The target was a DUF222 domain-containing protein from Actinomycetes.

Target sequence: MTPDEVEVALARLAAQPDSRLSARADGDATSADAHLRAAVRLRDIAVVAERLQRDAVTAARAGGASWAHVGEALGISRQAAQQRFGTREPRDLAAQERLLGPVSRADEVAQLTLAGRAGWRPVASRHGEHVLTRDPQCWEVRRVSMLGPSALGGRDGWVLATTRFPDCFQVRPAT

Starting nanobody, with residues numbered sequentially: DVQLVESGGGLVQPGGSLRLSCAASESISEDDDMAWYRQGPGEQRELVAVIKGGGKAVYADSVKGRFTISRDNAKNMVYLLMSNLRPEDTAVYYCNRLDPGPWGQGTQVTVSS

Predicted starting complex, target first:
Amino acid sequence: MTPDEVEVALARLAAQPDSRLSARADGDATSADAHLRAAVRLRDIAVVAERLQRDAVTAARAGGASWAHVGEALGISRQAAQQRFGTREPRDLAAQERLLGPVSRADEVAQLTLAGRAGWRPVASRHGEHVLTRDPQCWEVRRVSMLGPSALGGRDGWVLATTRFPDCFQVRPAT
Amino acid sequence: DVQLVESGGGLVQPGGSLRLSCAASESISEDDDMAWYRQGPGEQRELVAVIKGGGKAVYADSVKGRFTISRDNAKNMVYLLMSNLRPEDTAVYYCNRLDPGPWGQGTQVTVSS
């Protein structure tokens, strides 16, 4: 994609209709209100894009990429890449939250499912760990590709719970 | 911070049984869910069982039917009864509240003929 094509795609995403927006149904929203909604969505898109970049760098590192390789790909020095991506802030857990990890990508779905059957729903993910919250409902958990047709859920009771590039973690009530 | 101390490990032959114990330094609330993990040689820790405050237990598929988690809140104890042990159950076993740490020393279980 060219930079201009990326801009058009992001603008369309920021302007995308939402079924809860009565202003869209009415057509009466002022242009100022519509621009402010787009600005809020673009702020949210920027936050998400930064997180996706961090996740992608972490995945590349887990796959064996050196900091020199990361730097070359991003057009920054090895030292800058390591400074920017080499340290993560410790996660502060709320009182009702717990942490599952460290856990490998190969083992994580089985462990998330076990925790889900015990009433612990995943709510945030990063490489090697998942934040869980207590939930009266018990859950099945699956992992699907962000690039696949099932990424957002919505079939067979699956709903999106959390993401870690390039993975989506979805939950469904356990029987 | 609650301190958790694991014990009851040892060397056992395949098909044998062991009972692991987890002693908590503070009262275990009836609202606390408690868990057992294990870490085999060269492996990351894996969750094997959870017991909810109300006593419902959930197990990893690899141990279901062979392991039983239980709790005695009056004694601040959590247990893991392991039966029909297999060589792949060899690991250091840890008790935890699904908390990032600190971890106890664990208790070694070795299943070998």

All structures and binding changes described here were predicted by computation, and none was checked by experiment.

Round 1 combined Asp31→Phe in the binder's CDR1 with Leu98→Thr in CDR3, and gave a large predicted loss. In the starting design, Asp31 made a backbone hydrogen bond to target Arg134, while Leu98 lay against target Arg98 and Trp120 and paired its backbone with target Leu99. The variant could not be placed reliably on the target, so the cause remained open. The starting design stayed as the baseline.

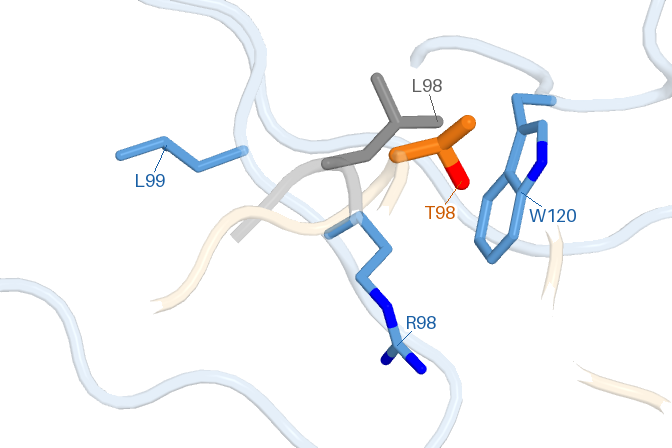
Leu98→Thr is overlaid on the earlier design's pose, with the old side chain gray, the new one orange, and target Arg98, Leu99 and Trp120 blue. Throughout, dashed lines are the polar contacts of just the one model drawn; the text goes by what most predictions agree on, which may be fewer bonds.

Round 2 made Leu98→Met alone, and predicted binding improved. Methionine kept the contact with target Trp120 but lacked leucine's contacts with target Arg98 and Leu99. Its flexible, unbranched side chain may have fitted the indole ring better, although the contacts alone did not explain the gain. Met98 entered the baseline.

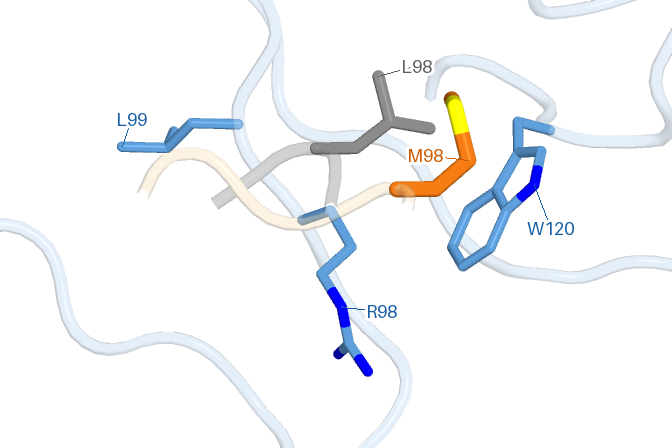
Leu98→Met is shown with target Arg98, Leu99 and Trp120.

Round 3 paired Asp32→Trp in CDR1 with Lys52→Thr in CDR2, and was predicted to bind worse. Asp32 had only grazed target Arg134, and tryptophan found no stable partner. Threonine still touched target Ala118 but lacked lysine's hydrogen bond to that residue's backbone. Binder Asp31 also lost its bond to target Arg134, and new hydrogen bonds from binder Lys56 and Tyr59 to target Arg117 apparently did not compensate. Neither mutation was kept.

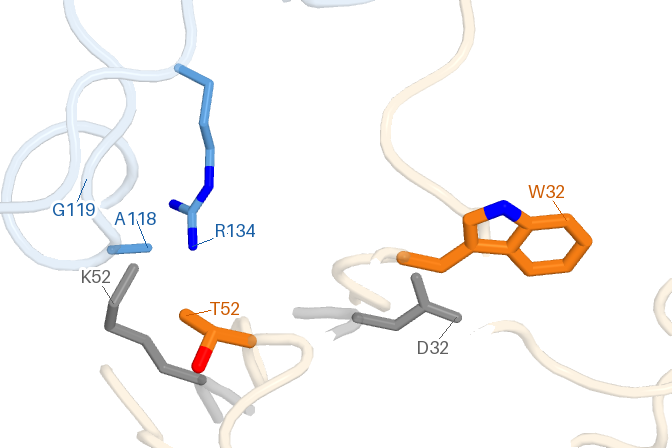
Lys52→Thr and Asp32→Trp are shown with target Ala118, Gly119 and Arg134.

Round 4 introduced Asp31→Glu and Asp99→Asn, for a predicted gain. Glu31 preserved the backbone hydrogen bond to target Arg134. In CDR3, Asp99 had scarcely reached target Arg98, whereas asparagine hydrogen-bonded to the backbones of target Leu99 and Gly101 and rested against that leucine. Binder Pro100 shifted from target Leu99 to Arg98. An amide can donate hydrogen bonds where a carboxylate cannot, which made Asn99 the likelier contributor, though it was not isolated. Both mutations were carried forward.

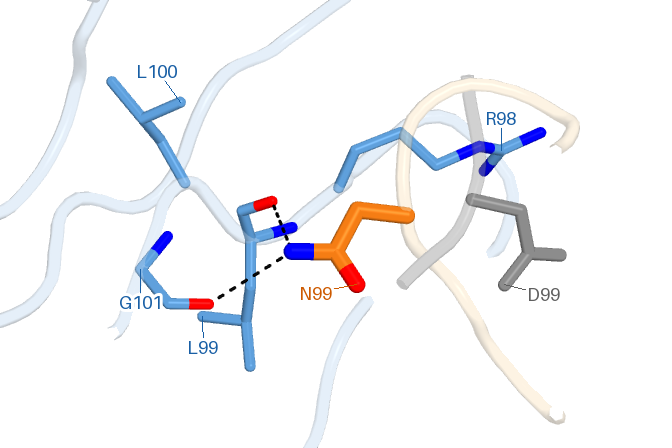
Asp99→Asn is shown with target Arg98, Leu99, Leu100 and Gly101.

Round 5 tried Glu31→Asp with Asp33→Glu, and predicted binding fell sharply. Glu33 retained aspartate's hydrogen bond to target Trp120 and salt bridge to target Arg134, but no longer packed against the tryptophan. Binder residue 31 lost steady contact with the target, and binder Lys52 came away from target Ala118. The baseline was unchanged.

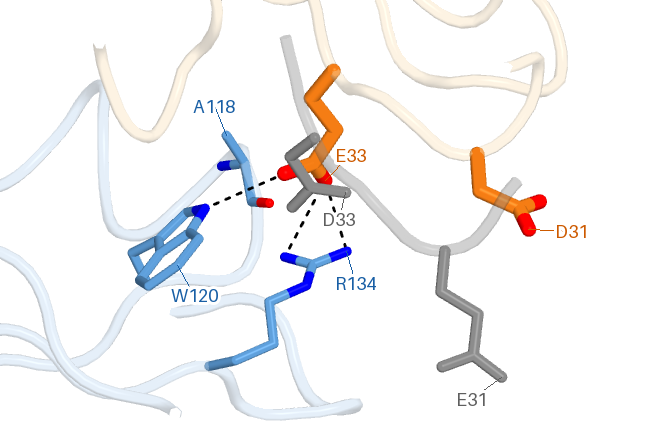
Asp33→Glu and Glu31→Asp are shown with target Ala118, Trp120 and Arg134.

Round 6 tested Asp33→Glu by itself, which was enough for a large predicted loss. The hydrogen bond and salt bridge again survived without the packing on target Trp120, while binder Glu31 and Lys52 lost their hydrogen bonds to target Arg134 and Ala118, respectively. Accommodating one extra methylene probably displaced the neighbouring residues, even though the charge was conserved. Asp33 stayed.

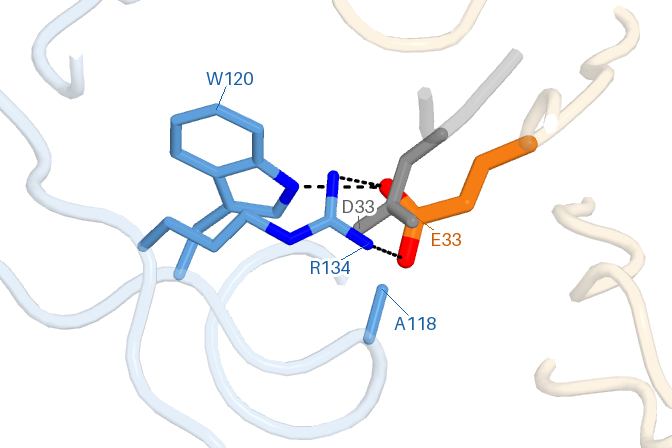
Asp33→Glu is shown with target Ala118, Trp120 and Arg134.

In round 7, Asp33→Thr was expected to reduce affinity greatly and was discarded. No dependable bound structure emerged, but a short, neutral threonine could not have replaced the salt bridge to target Arg134. Together with the glutamate result, this suggested that the position needed both aspartate's charge and its length.

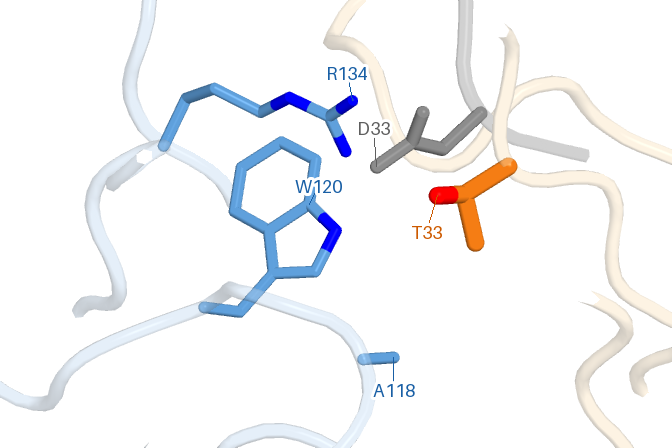
Asp33→Thr is shown with target Ala118, Trp120 and Arg134.

Round 8 made Asn99→Arg, and predicted binding was reduced. The hydrogen bonds to the backbones of target Leu99 and Gly101 disappeared, and the new arginine lay against target Arg98. Exchanging those bonds for two adjacent positive charges plausibly accounted for the loss, and the baseline kept Asn99.

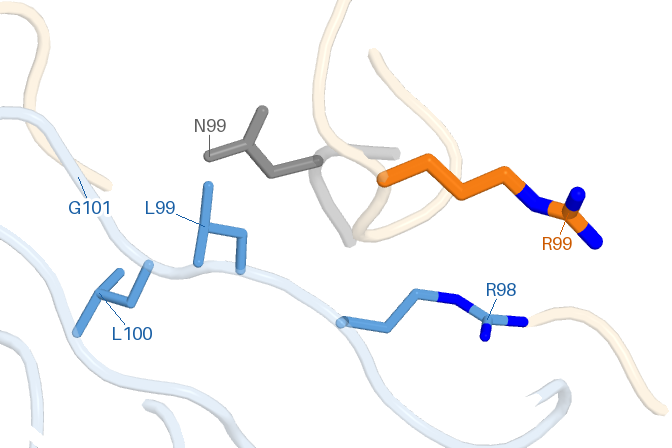
Asn99→Arg is shown with target Arg98, Leu99, Leu100 and Gly101.

Round 9, the reversion Met98→Leu, was expected to hurt binding. Leucine touched target Arg98 and Trp120, as methionine did in this baseline, and even added a backbone hydrogen bond to that arginine. However, neighbouring binder Asn99 lost its contacts with target Leu99 and Gly101. Methionine was retained, and its advantage here may have lain partly in how it positioned the rest of CDR3.

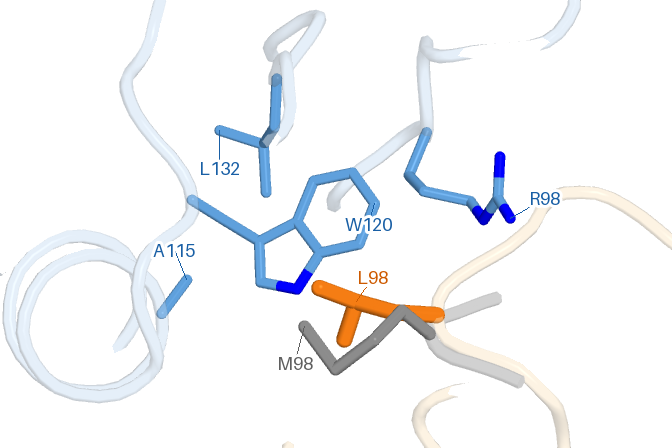
Met98→Leu is shown with target Arg98, Ala115, Trp120 and Leu132.

Round 10 combined Lys52→Ile with Pro100→Leu, and the design was predicted to bind better. Isoleucine gave up the hydrogen bond to target Ala118 but still packed there, and it removed a positive charge near target Arg134. Threonine had also removed that charge in round 3, so a larger nonpolar surface may have mattered too. Binder Leu100 touched target Arg98 as proline had, and binder Met98 gained a backbone hydrogen bond to the same arginine. The improvement came despite binder Glu31 losing its bond to target Arg134 and binder Asp33 its packing on target Trp120. Both mutations joined the baseline, their separate contributions unresolved.

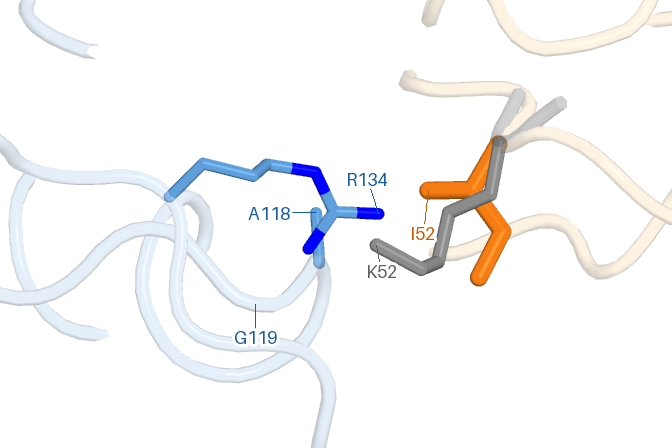
Lys52→Ile is shown with target Ala118, Gly119 and Arg134.

Round 11 brought Val58→Asp in CDR2 together with Arg97→Gly in CDR3, and produced a large predicted loss. Val58 had covered Leu114, Arg117 and Ala118 on a target helix, and Arg97 had made a backbone hydrogen bond to target Arg98. A carboxylate may have been costly on that largely nonpolar patch, or glycine may have loosened the loop, but the modelled complex was too uncertain to tell. Both were dropped.

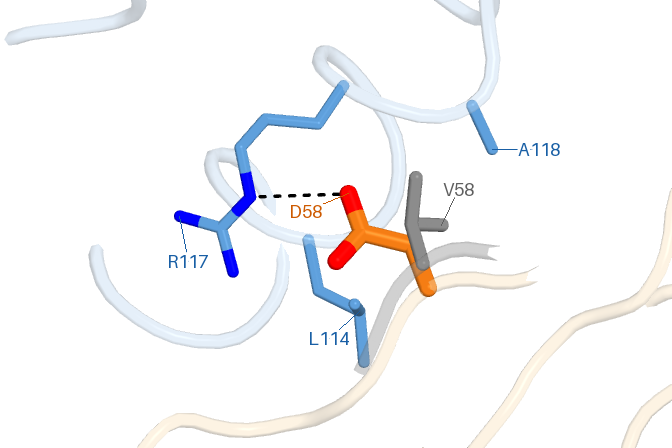
Val58→Asp is shown with target Leu114, Arg117 and Ala118.

With Met98→Gly and Leu100→Phe, the round 12 design was predicted to bind far worse than the baseline. Glycine removed the side chain that had met target Arg98 and Trp120, while phenylalanine added bulk where leucine had touched that arginine. Lost packing was a reasonable suspect, but there was no trustworthy placement to confirm it. The baseline stood.

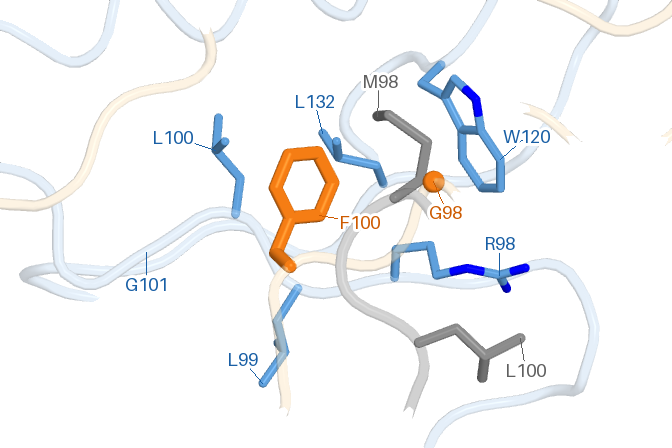
Leu100→Phe and Met98→Gly are overlaid on the earlier design's pose, with target residues including Arg98, Leu99 and Trp120.

Round 13 tested Ile52→Thr with Met98→Phe, and predicted binding was greatly reduced. Threonine maintained contact with target Ala118, and phenylalanine reached target Ala115 and Leu132 as well as Arg98 and Trp120. Yet binder Leu47 lost target Ala115, and binder Arg97 lost its backbone bond to target Arg98. The ring may have made its extra contacts at its neighbours' expense, although threonine could have shared the blame. Neither was adopted.

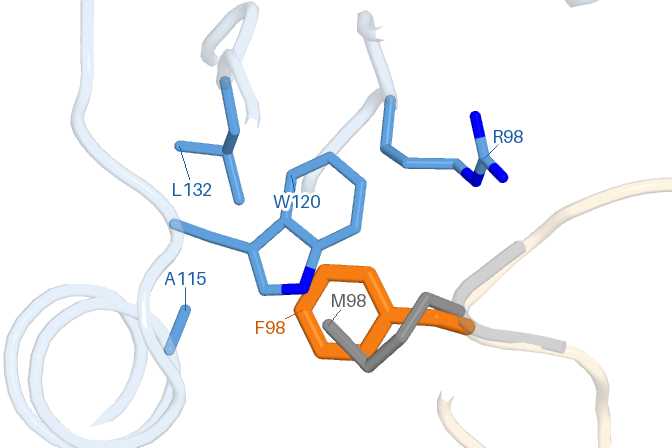
Met98→Phe is shown with target Arg98, Ala115, Trp120 and Leu132.

Round 14 restored two starting residues through Met98→Leu and Leu100→Pro, with a large predicted loss. Both outgoing residues had leaned on target Arg98, and methionine also on target Trp120. The variant had no reliable binding geometry to compare, but its direction agreed with round 9, and it was set aside.

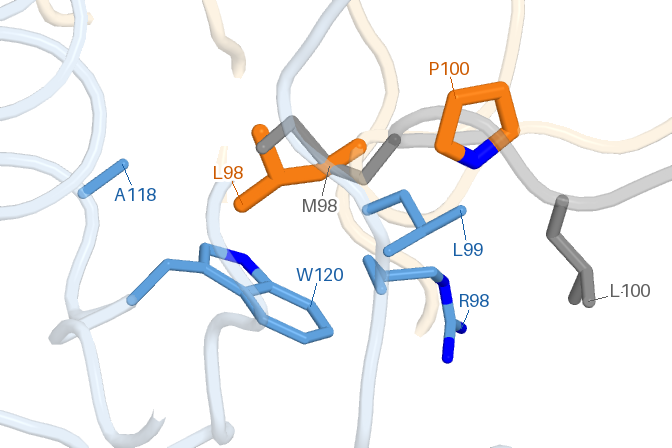
Met98→Leu and Leu100→Pro are overlaid on the earlier design's pose, with target Arg98, Leu99, Ala118 and Trp120.

Round 15 applied Asn99→Arg to the newer baseline, where it was expected to hurt binding severely. Arginine rested on target Leu99 without asparagine's hydrogen bond to its backbone, and binder Arg97 lost its bond to target Arg98. No like-charge contact appeared this time, so lost hydrogen bonding to the target backbone better fitted both arginine rounds. Asn99 remained.

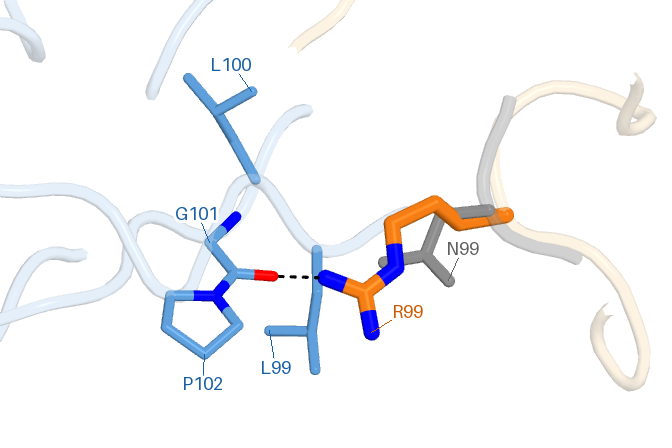
Asn99→Arg is shown with target Leu99, Leu100, Gly101 and Pro102.

Round 16 paired Tyr59→Arg with Leu100→Arg and left predicted binding essentially unchanged. In CDR2, Tyr59 had only brushed target Leu114 and Arg117, whereas Arg59 formed a backbone hydrogen bond to the latter. Binder Arg100 still packed against target Arg98 but brought a like charge close to it. These effects may have cancelled or each been small, and the baseline was retained.

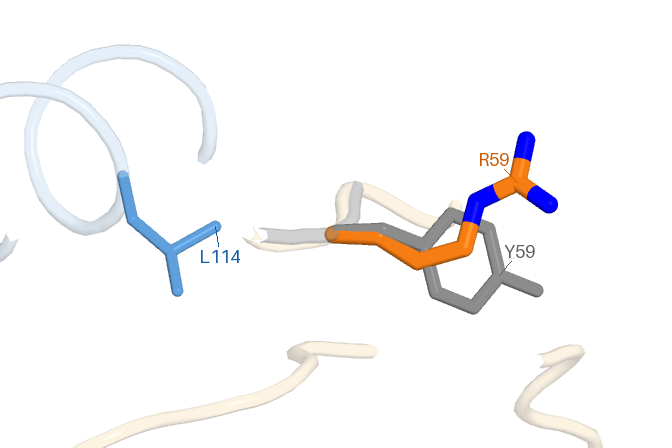
Tyr59→Arg is shown with target Leu114.

The best design was the round 10 baseline, carrying Asp31→Glu, Lys52→Ile, Leu98→Met, Asp99→Asn and Pro100→Leu. It was predicted to bind far better than the starting nanobody, with moderate confidence in the modelled interface.

Final sequence: DVQLVESGGGLVQPGGSLRLSCAASESISEEDDMAWYRQGPGEQRELVAVIIGGGKAVYADSVKGRFTISRDNAKNMVYLLMSNLRPEDTAVYYCNRMNLGPWGQGTQVTVSS

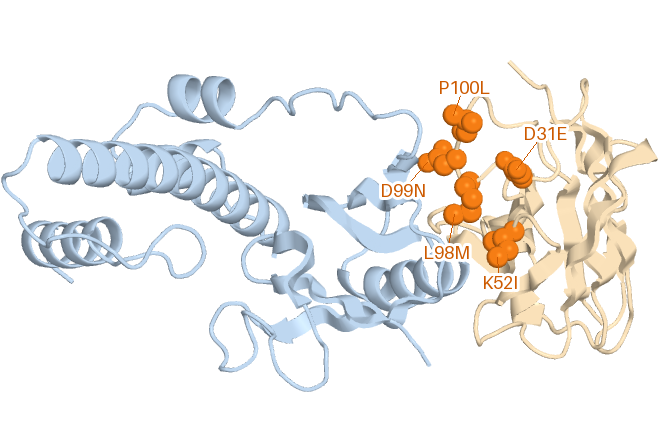
The whole final complex is shown with the target pale blue, the binder pale orange and the side chains that differ from the start as orange spheres.

The predictions favored a binder with a short acidic side chain, Asp33, facing target Trp120 and Arg134. In CDR3 they favored flexible, nonpolar Met98 against target Arg98 and Trp120, an amide at Asn99 for the backbone of target Leu99, and an intact backbone bond from binder Arg97 to target Arg98. Binder position 100 appeared more tolerant, with leucine in the best design. Nonpolar binder residues Leu47, Val50, Ile52 and Val58 covered the target helix around Leu114 and Ala118, beside a salt bridge from binder Asp61 to target Arg117, although none of these positions was tested alone. The clearest substitutions to avoid in the binder were glutamate or threonine at 33, leucine at 98 and arginine at 99. Paired mutations also cautioned, less directly, against glycine, threonine or phenylalanine at 98, threonine at 52, aspartate at 58 and glycine at 97.